# Nanobody designs against a MORN repeat variant from Methylomagnum ishizawai

Target, MORN repeat variant: MRKKLANITMLLGLMLALPVRAEIWVCDYDGSWSTFGSNNKGKFTWNVFWKSKAGAGWEINGEYTDRYGRSLLDGNCNDHTCKLTQVYHSGELNGKQYFWKGNYTDETIGNAKTVNRFEGTWGATPSAGDGLWRAVATCVRK

Starting nanobody, numbered sequentially from its first residue: DVQLQASGGGSVQAGGSLRLSCVASQNVSSFALVGWYRQVPGSQRERVALILGDVIKYAGSVEGRFTISRDNAKNSIYLQMNNLKPEDSAVYYCRAMREGSYWGQGTQVTVSS

Predicted structure:
């Protein structure tokens, strides 16, 4: 993802804050996670909408699948850093919640296309201290 | 809001072909991602093929045998499956993503040895 263009205009006296149009990107991630001190690891897919927020922030909402089931993996990003919450809604971990932190980079590879890469940590508590994750996607702007 | 109707499944012998179709109730060109997924009982739904903008991606196990396509005039997404193998047996689901995700009801593919 690249920083969005924002058209914010403030006029003295009759100041109107023009709303920032949401910029939307759709990404298809392939990823993996591992667990500290264990051979417990896995692969996942994650399909994500990135919606721009005022300023340089992003809200992300995604559908995630690994061997334990399907889950929502959603959160917010600022300055290429994201905090995410995962909640399983199927499979043997249905109802379980996990927390993910990650940093991303992106590279423009075409008109309205990027490669987006994550690296980070995950865990059963908000500290996200139980393991590592990484993912890569091709993303297109909507 | 968006309805997806999958069809074209059936039984074939190994080496055979099937073509899956998925008809959308709304303009299929408006979706940033369209694709096909499959699921066998007891396993997770897995990605088979997708179109993301002008990028096409396949699972490694089907590359060279399966072809995804989209027909915007017919609001349809297709999966041409050639040289089918018993391990391709699954329920196949079409998917379309915009500001949310929409799934078809699934169509069964069964490949006999």

Structures and effects alike are computed: every gain or loss below is a structure prediction model's scoring of the interface, and no experiment has confirmed any of them.

## CDR2 and CDR3 charges, and the end of CDR3

The first design carries Asp54Leu + Arg95Val, and the result is a large predicted loss. In the starting nanobody, Asp54 in CDR2 forms a salt bridge with the target's Lys113. Arg95 in CDR3 hydrogen-bonds to and rests against target Asn47, and pairs its charge with target Glu63. With both mutations in place, the model settles on no reliable placement, so the new contacts cannot be read. A likely reason is charge: leucine and valine are both neutral and nonpolar, and neither can replace a salt bridge. The pair does not show which loss matters more. The starting nanobody remains the parent sequence.

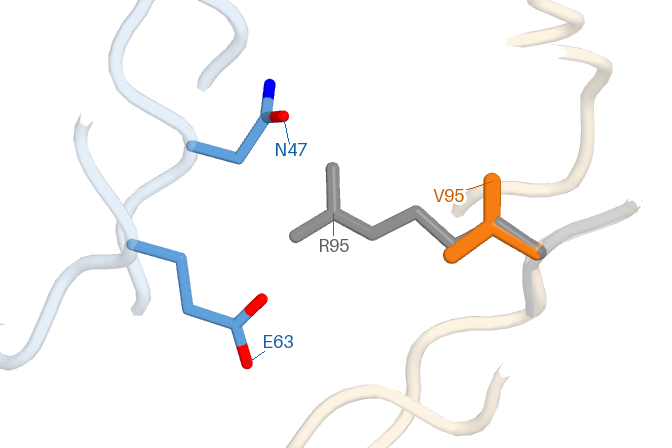
Close-up of Arg95Val, laid onto the earlier design's pose, with the old side chain in gray, the new one in orange and target residues Asn47 and Glu63 in blue. These views use one predicted model apiece and draw its polar contacts as dashes; the text counts only contacts that most of the models share.

Next comes Ser101Leu, a single mutation in CDR3, and it brings a predicted gain. Ser101 makes only light contact with target Glu63. Leu101 instead lies against target Asn47 and Phe49. Nearby, the binder's Met97 now also reaches target Val26, and its Trp103 gains a hydrogen bond to Glu63. Arg95 no longer rests against Asn47, though it keeps its hydrogen bond there and its salt bridge with Glu63. The inference is that a larger, greasy side chain makes better use of Phe49 than a small polar one. Leu101 joins the parent sequence.

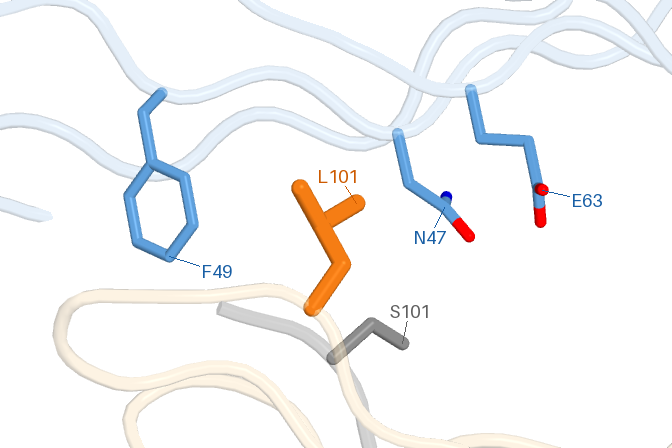
Close-up of Ser101Leu with target residues Asn47, Phe49 and Glu63.

The next design combines Ser30Leu + Arg95Ser, for a large predicted loss. Ser30, in CDR1, had hydrogen-bonded through its backbone to target Lys142, while Arg95 held Asn47 and Glu63. No dependable pose emerges for the double mutant. Serine is short and uncharged, so it cannot keep the salt bridge with Glu63, which probably contributes. What Ser30Leu adds to the loss is not isolated. The parent sequence is unchanged.

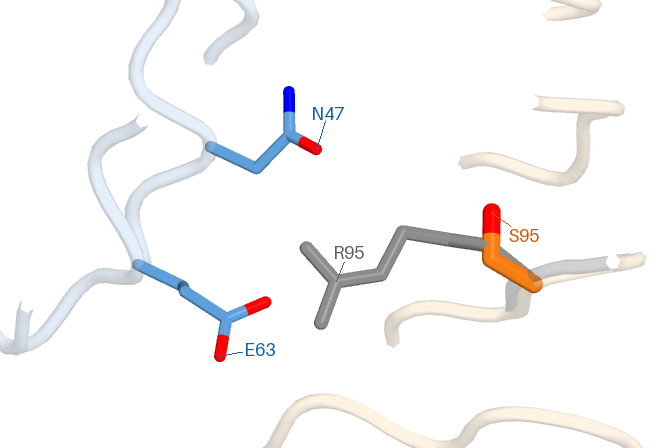
Close-up of Arg95Ser, laid onto the earlier design's pose, with target residues Asn47 and Glu63.

## CDR1 and the middle of CDR3

Ala32Val + Gly100Gln pairs a CDR1 mutation with one in CDR3, and a predicted gain follows. Ala32 lies against target Val26 alone; Val32 covers Val26, Val140 and the side of Lys142. Gln100 touches target Phe49 as lightly as Gly100 did. The neighboring Leu33 also comes to rest on Val26. The wider nonpolar contact of valine is a plausible source of the gain, but the two mutations are scored together and neither can claim it alone. Both are carried into the parent sequence.

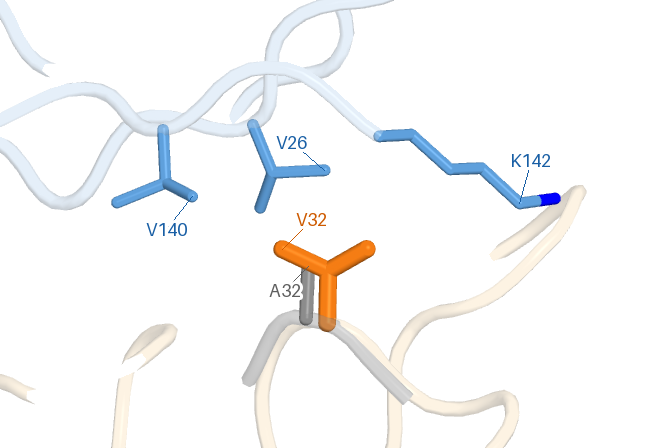
Close-up of Ala32Val with target residues Val26, Val140 and Lys142.

With Glu99Trp + Leu101Asn, both in CDR3, the model returns a large predicted loss. Glu99 had been in light contact with target Phe49, Lys51 and Lys142, and Leu101 had been lying against Asn47 and Phe49. The mutant gives no trustworthy placement. Asparagine is polar and gives up leucine's greasy surface, which may be part of the trouble; tryptophan replaces a small acid with a bulky, neutral aromatic. The shares of the two cannot be separated. Glu99 and Leu101 stay.

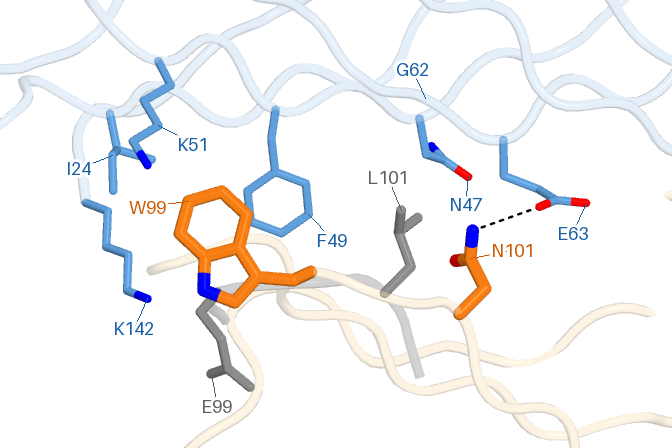
Close-up of Glu99Trp and Leu101Asn with target residues Ile24, Asn47, Phe49, Lys51, Gly62, Glu63 and Lys142.

Leu50Phe + Arg98Tyr changes one residue in CDR2 and one in CDR3, at the cost of a large predicted loss. Leu50 rests against target Asp28, and Arg98 hydrogen-bonds to target Lys142 through its backbone rather than its side chain. The model again finds no pose it can stand behind. The earlier contacts do not explain the result: swapping a side chain need not remove a backbone hydrogen bond, and the leucine contact is modest. The parent sequence keeps Leu50 and Arg98.

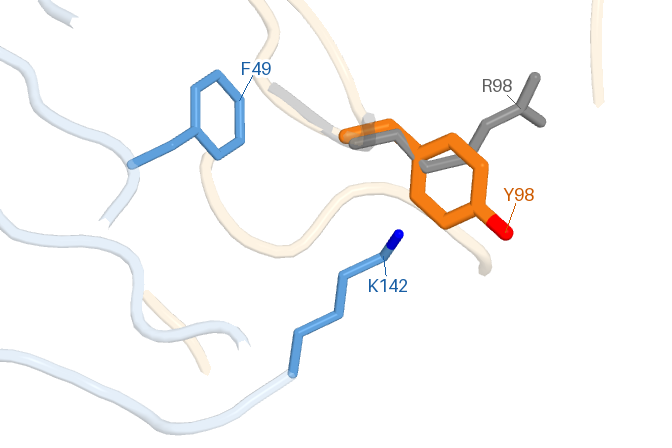
Close-up of Arg98Tyr with target residues Phe49 and Lys142.

## CDR2 facing Lys113 and Asp28

Asp54Gly tests the CDR2 acid on its own and gives a predicted loss, though not a large one. The salt bridge from Asp54 to target Lys113 disappears, and Gly54 makes no lasting contact with the target. Leu33 also stops resting against Val26. Glycine has no side chain to carry a charge, so the unpaired Lys113 is the likely cause. Asp54 is retained.

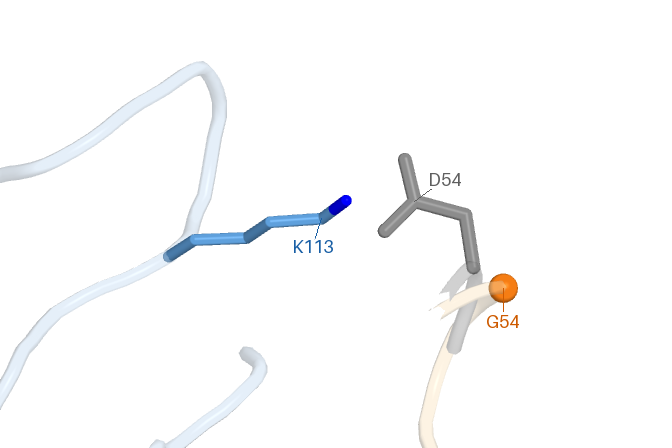
Close-up of Asp54Gly with target residue Lys113.

Leu50Asn + Arg95Asn puts asparagine at two positions, and a large predicted loss results. This time the contacts can be read. Asn50 exchanges leucine's packing for a hydrogen bond to target Asp28. Asn95 only grazes Asn47, and both the hydrogen bond and the salt bridge of Arg95 are gone. Leu33 now rests against Asn47 and Leu101 against Glu63, but Val32 leaves Lys142, and Gln44 leaves target Tyr68 and Gly69. Asparagine has no charge to offer Glu63, so the lost salt bridge is a reasonable suspect, with the effect of Leu50Asn still mixed in. Neither mutation is kept.

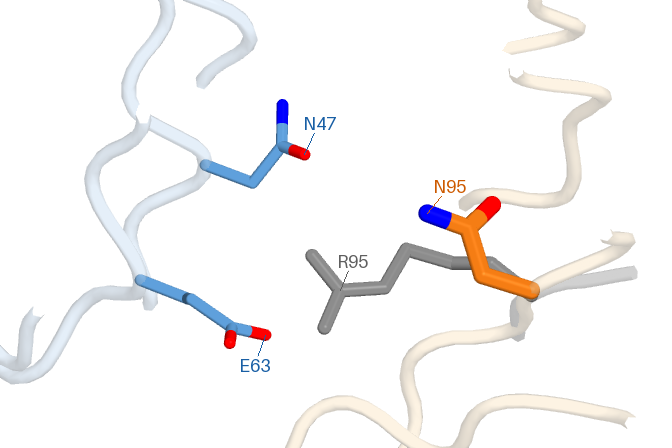
Close-up of Arg95Asn with target residues Asn47 and Glu63.

## CDR3 beside Ile24 and Lys142

Arg98Ser + Glu99Asp shortens two neighboring CDR3 side chains and yields a predicted gain. Arg98's backbone hydrogen bond to target Lys142 gives way to Ser98 resting against that same lysine. Glu99's light contacts with Phe49, Lys51 and Lys142 are replaced by Asp99 lying against target Ile24. Position 99 keeps its negative charge, and the smaller side chains may simply fit better here. Which of the two matters more is unknown. Both enter the parent sequence.

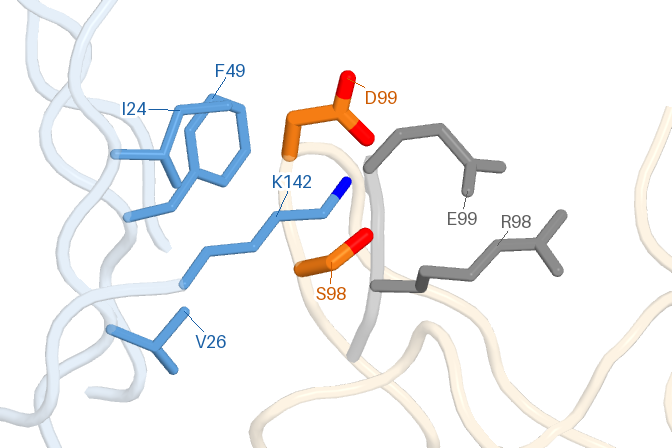
Close-up of Arg98Ser and Glu99Asp with target residues Ile24, Val26, Phe49 and Lys142.

Val32Ala + Asp99Asn then changes CDR1 and CDR3 together, with a large predicted loss. Ala32 keeps Val26 but gives up Val140 and Lys142, as expected of a smaller side chain. Asn99 leaves Ile24 and only skims Phe49. Asparagine is close to aspartate in size but lacks its charge, so charge may matter at position 99, although the smaller residue at 32 clouds the comparison. Val32 and Asp99 remain.

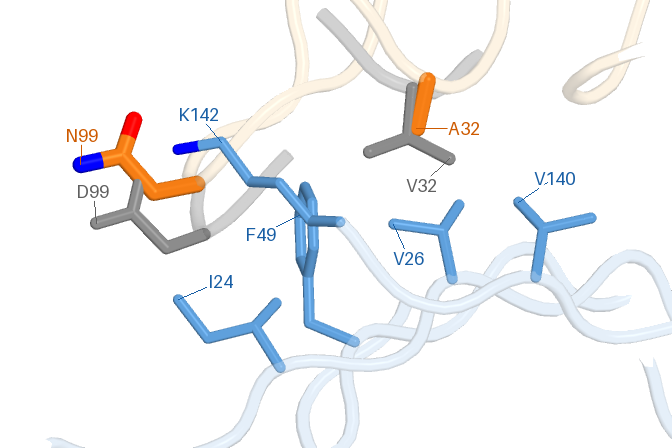
Close-up of Val32Ala and Asp99Asn with target residues Ile24, Val26, Phe49, Val140 and Lys142.

## The CDR2 strand, from Leu52 to Asp54

Asp54Asn, alone, is another predicted loss of moderate size. Asn54 still reaches target Lys113, now by a hydrogen bond instead of a salt bridge. Farther off, Ser98 loses its contact with Lys142, and Asp99 its contact with Ile24. The inference is that a neutral partner serves Lys113 less well than a negatively charged one. The parent sequence keeps Asp54.

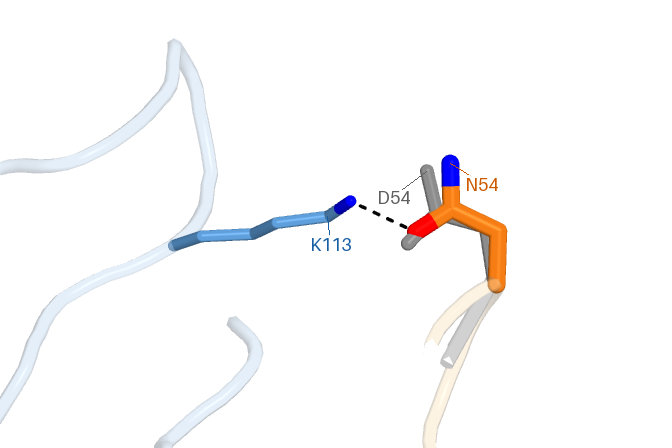
Close-up of Asp54Asn with target residue Lys113.

Ser30Val + Leu52Tyr produces a large predicted loss. Position 30 hardly changes, with serine and valine both in slight contact with Lys142. Leu52 had been resting on target Val26, Thr138 and Val140. Tyr52 keeps Val140, adds Asp28 and hydrogen-bonds to the backbone of Thr138, but leaves Val26. The binder's Lys57 gains a salt bridge with target Asp30, while Ser98 loses Lys142. The added polar contacts evidently do not compensate in the model; tyrosine's larger, partly polar side chain may suit this nonpolar patch poorly. Both mutations are dropped.

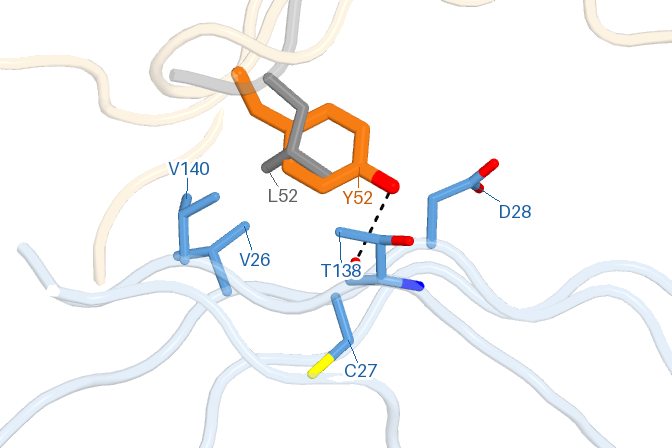
Close-up of Leu52Tyr with target residues Val26, Cys27, Asp28, Thr138 and Val140.

Leu52Phe + Asp99Leu also ends in a large predicted loss. It replaces the same CDR2 leucine, this time with a purely nonpolar aromatic, and removes the acid that lies against Ile24. No reliable pose is available. Phenylalanine's bulk and the missing charge at 99 are both possible causes, and the design cannot tell them apart. The parent sequence stands.

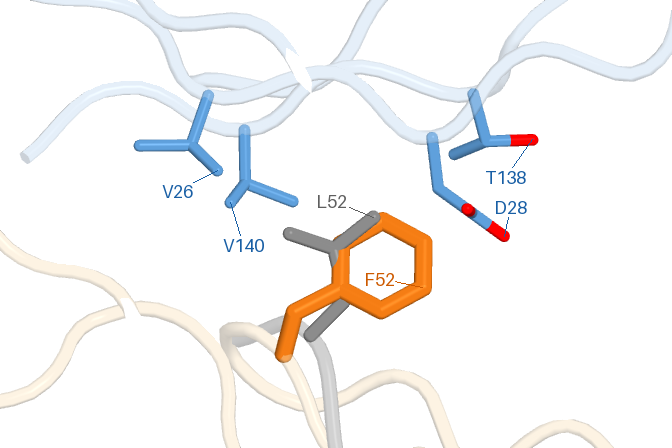
Close-up of Leu52Phe with target residues Val26, Asp28, Thr138 and Val140.

## Asp99, and the edges of CDR1 and CDR2

Asp99Ala isolates position 99, and the outcome is a large predicted loss. Ala99 lightly touches Ile24 and Phe49, where Asp99 had rested firmly on Ile24. Alanine is both smaller and uncharged, so either property could be at work. Asp99 has no salt bridge among its contacts, which leaves the size of the effect only partly explained. Asp99 stays.

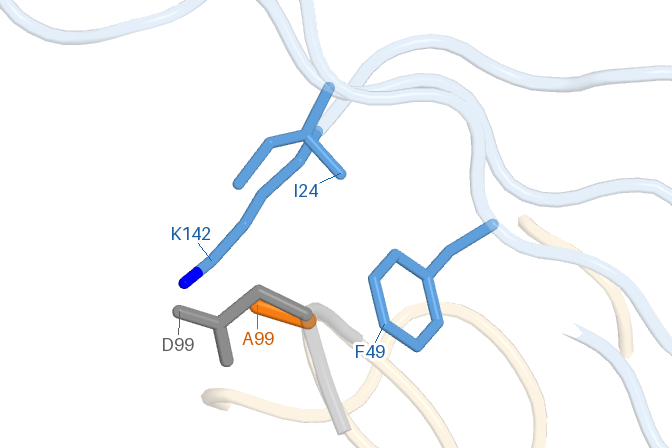
Close-up of Asp99Ala with target residues Ile24, Phe49 and Lys142.

Leu33His + Gly53Tyr alters CDR1 and CDR2, and a large predicted loss follows. Leu33 rests against target Val26, and Gly53 makes slight contact with Val140. The mutant has no dependable placement. Histidine is more polar than leucine and so less suited to Val26, while tyrosine adds much bulk where there was none; the blame cannot be divided. Neither is adopted.

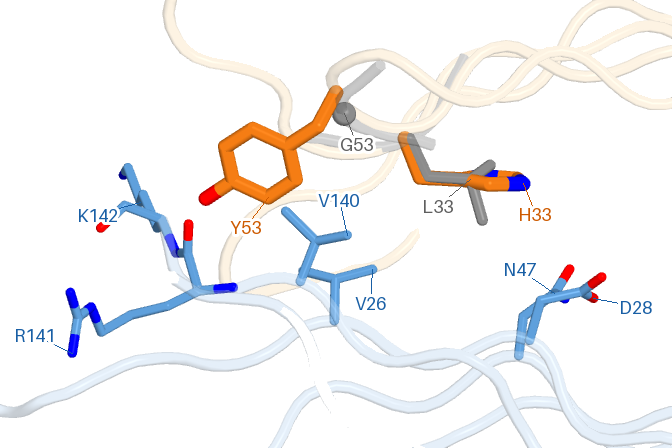
Close-up of Leu33His and Gly53Tyr, laid onto the earlier design's pose, with target residues Val26, Asp28, Asn47, Val140, Arg141 and Lys142.

## The complete interface

The best design overall is the parent sequence reached with Arg98Ser + Glu99Asp. It differs from the starting nanobody by Ala32Val, Arg98Ser, Glu99Asp, Gly100Gln and Ser101Leu, and together these amount to a large predicted gain.

Final nanobody: DVQLQASGGGSVQAGGSLRLSCVASQNVSSFVLVGWYRQVPGSQRERVALILGDVIKYAGSVEGRFTISRDNAKNSIYLQMNNLKPEDSAVYYCRAMSDQLYWGQGTQVTVSS

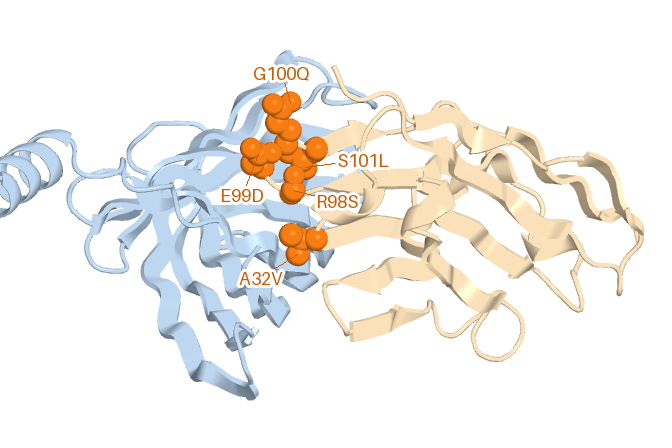
The whole final complex, with the target in pale blue, the binder in pale orange and the side chains that differ from the start as orange spheres.

## What this target wants from a binder

The predictions favor a nonpolar center flanked by matched charges. Leu52, Val32 and Leu33 cover Val26, with Leu52 and Val32 also reaching Val140. Both aromatics tried at 52 and the histidine at 33 came with large predicted losses, always beside a second mutation. At 101, leucine against Phe49 is the clearest favorable change, because it was tested alone.

Charge needs an opposite partner. Asp54 suits Lys113: glycine and asparagine, each tested alone, both weaken the predicted interface. Arg95 suits Glu63 and Asn47; valine, serine and asparagine all accompany large predicted losses, though never in isolation. Position 99 favors a short acid, and alanine alone is costly there, for reasons the contacts only partly show. Serine at 98 is favored together with Asp99.

Arg47 and Lys57 also form salt bridges with the target's acidic Asp28, and Arg47 with Asp30 as well. They were never varied, so keeping them is a sensible default rather than a tested lesson. The predictions advise against neutralizing Asp54 or Asp99, and, less certainly, against removing Arg95's charge or placing bulky aromatics at 50, 52, 53, 98 or 99.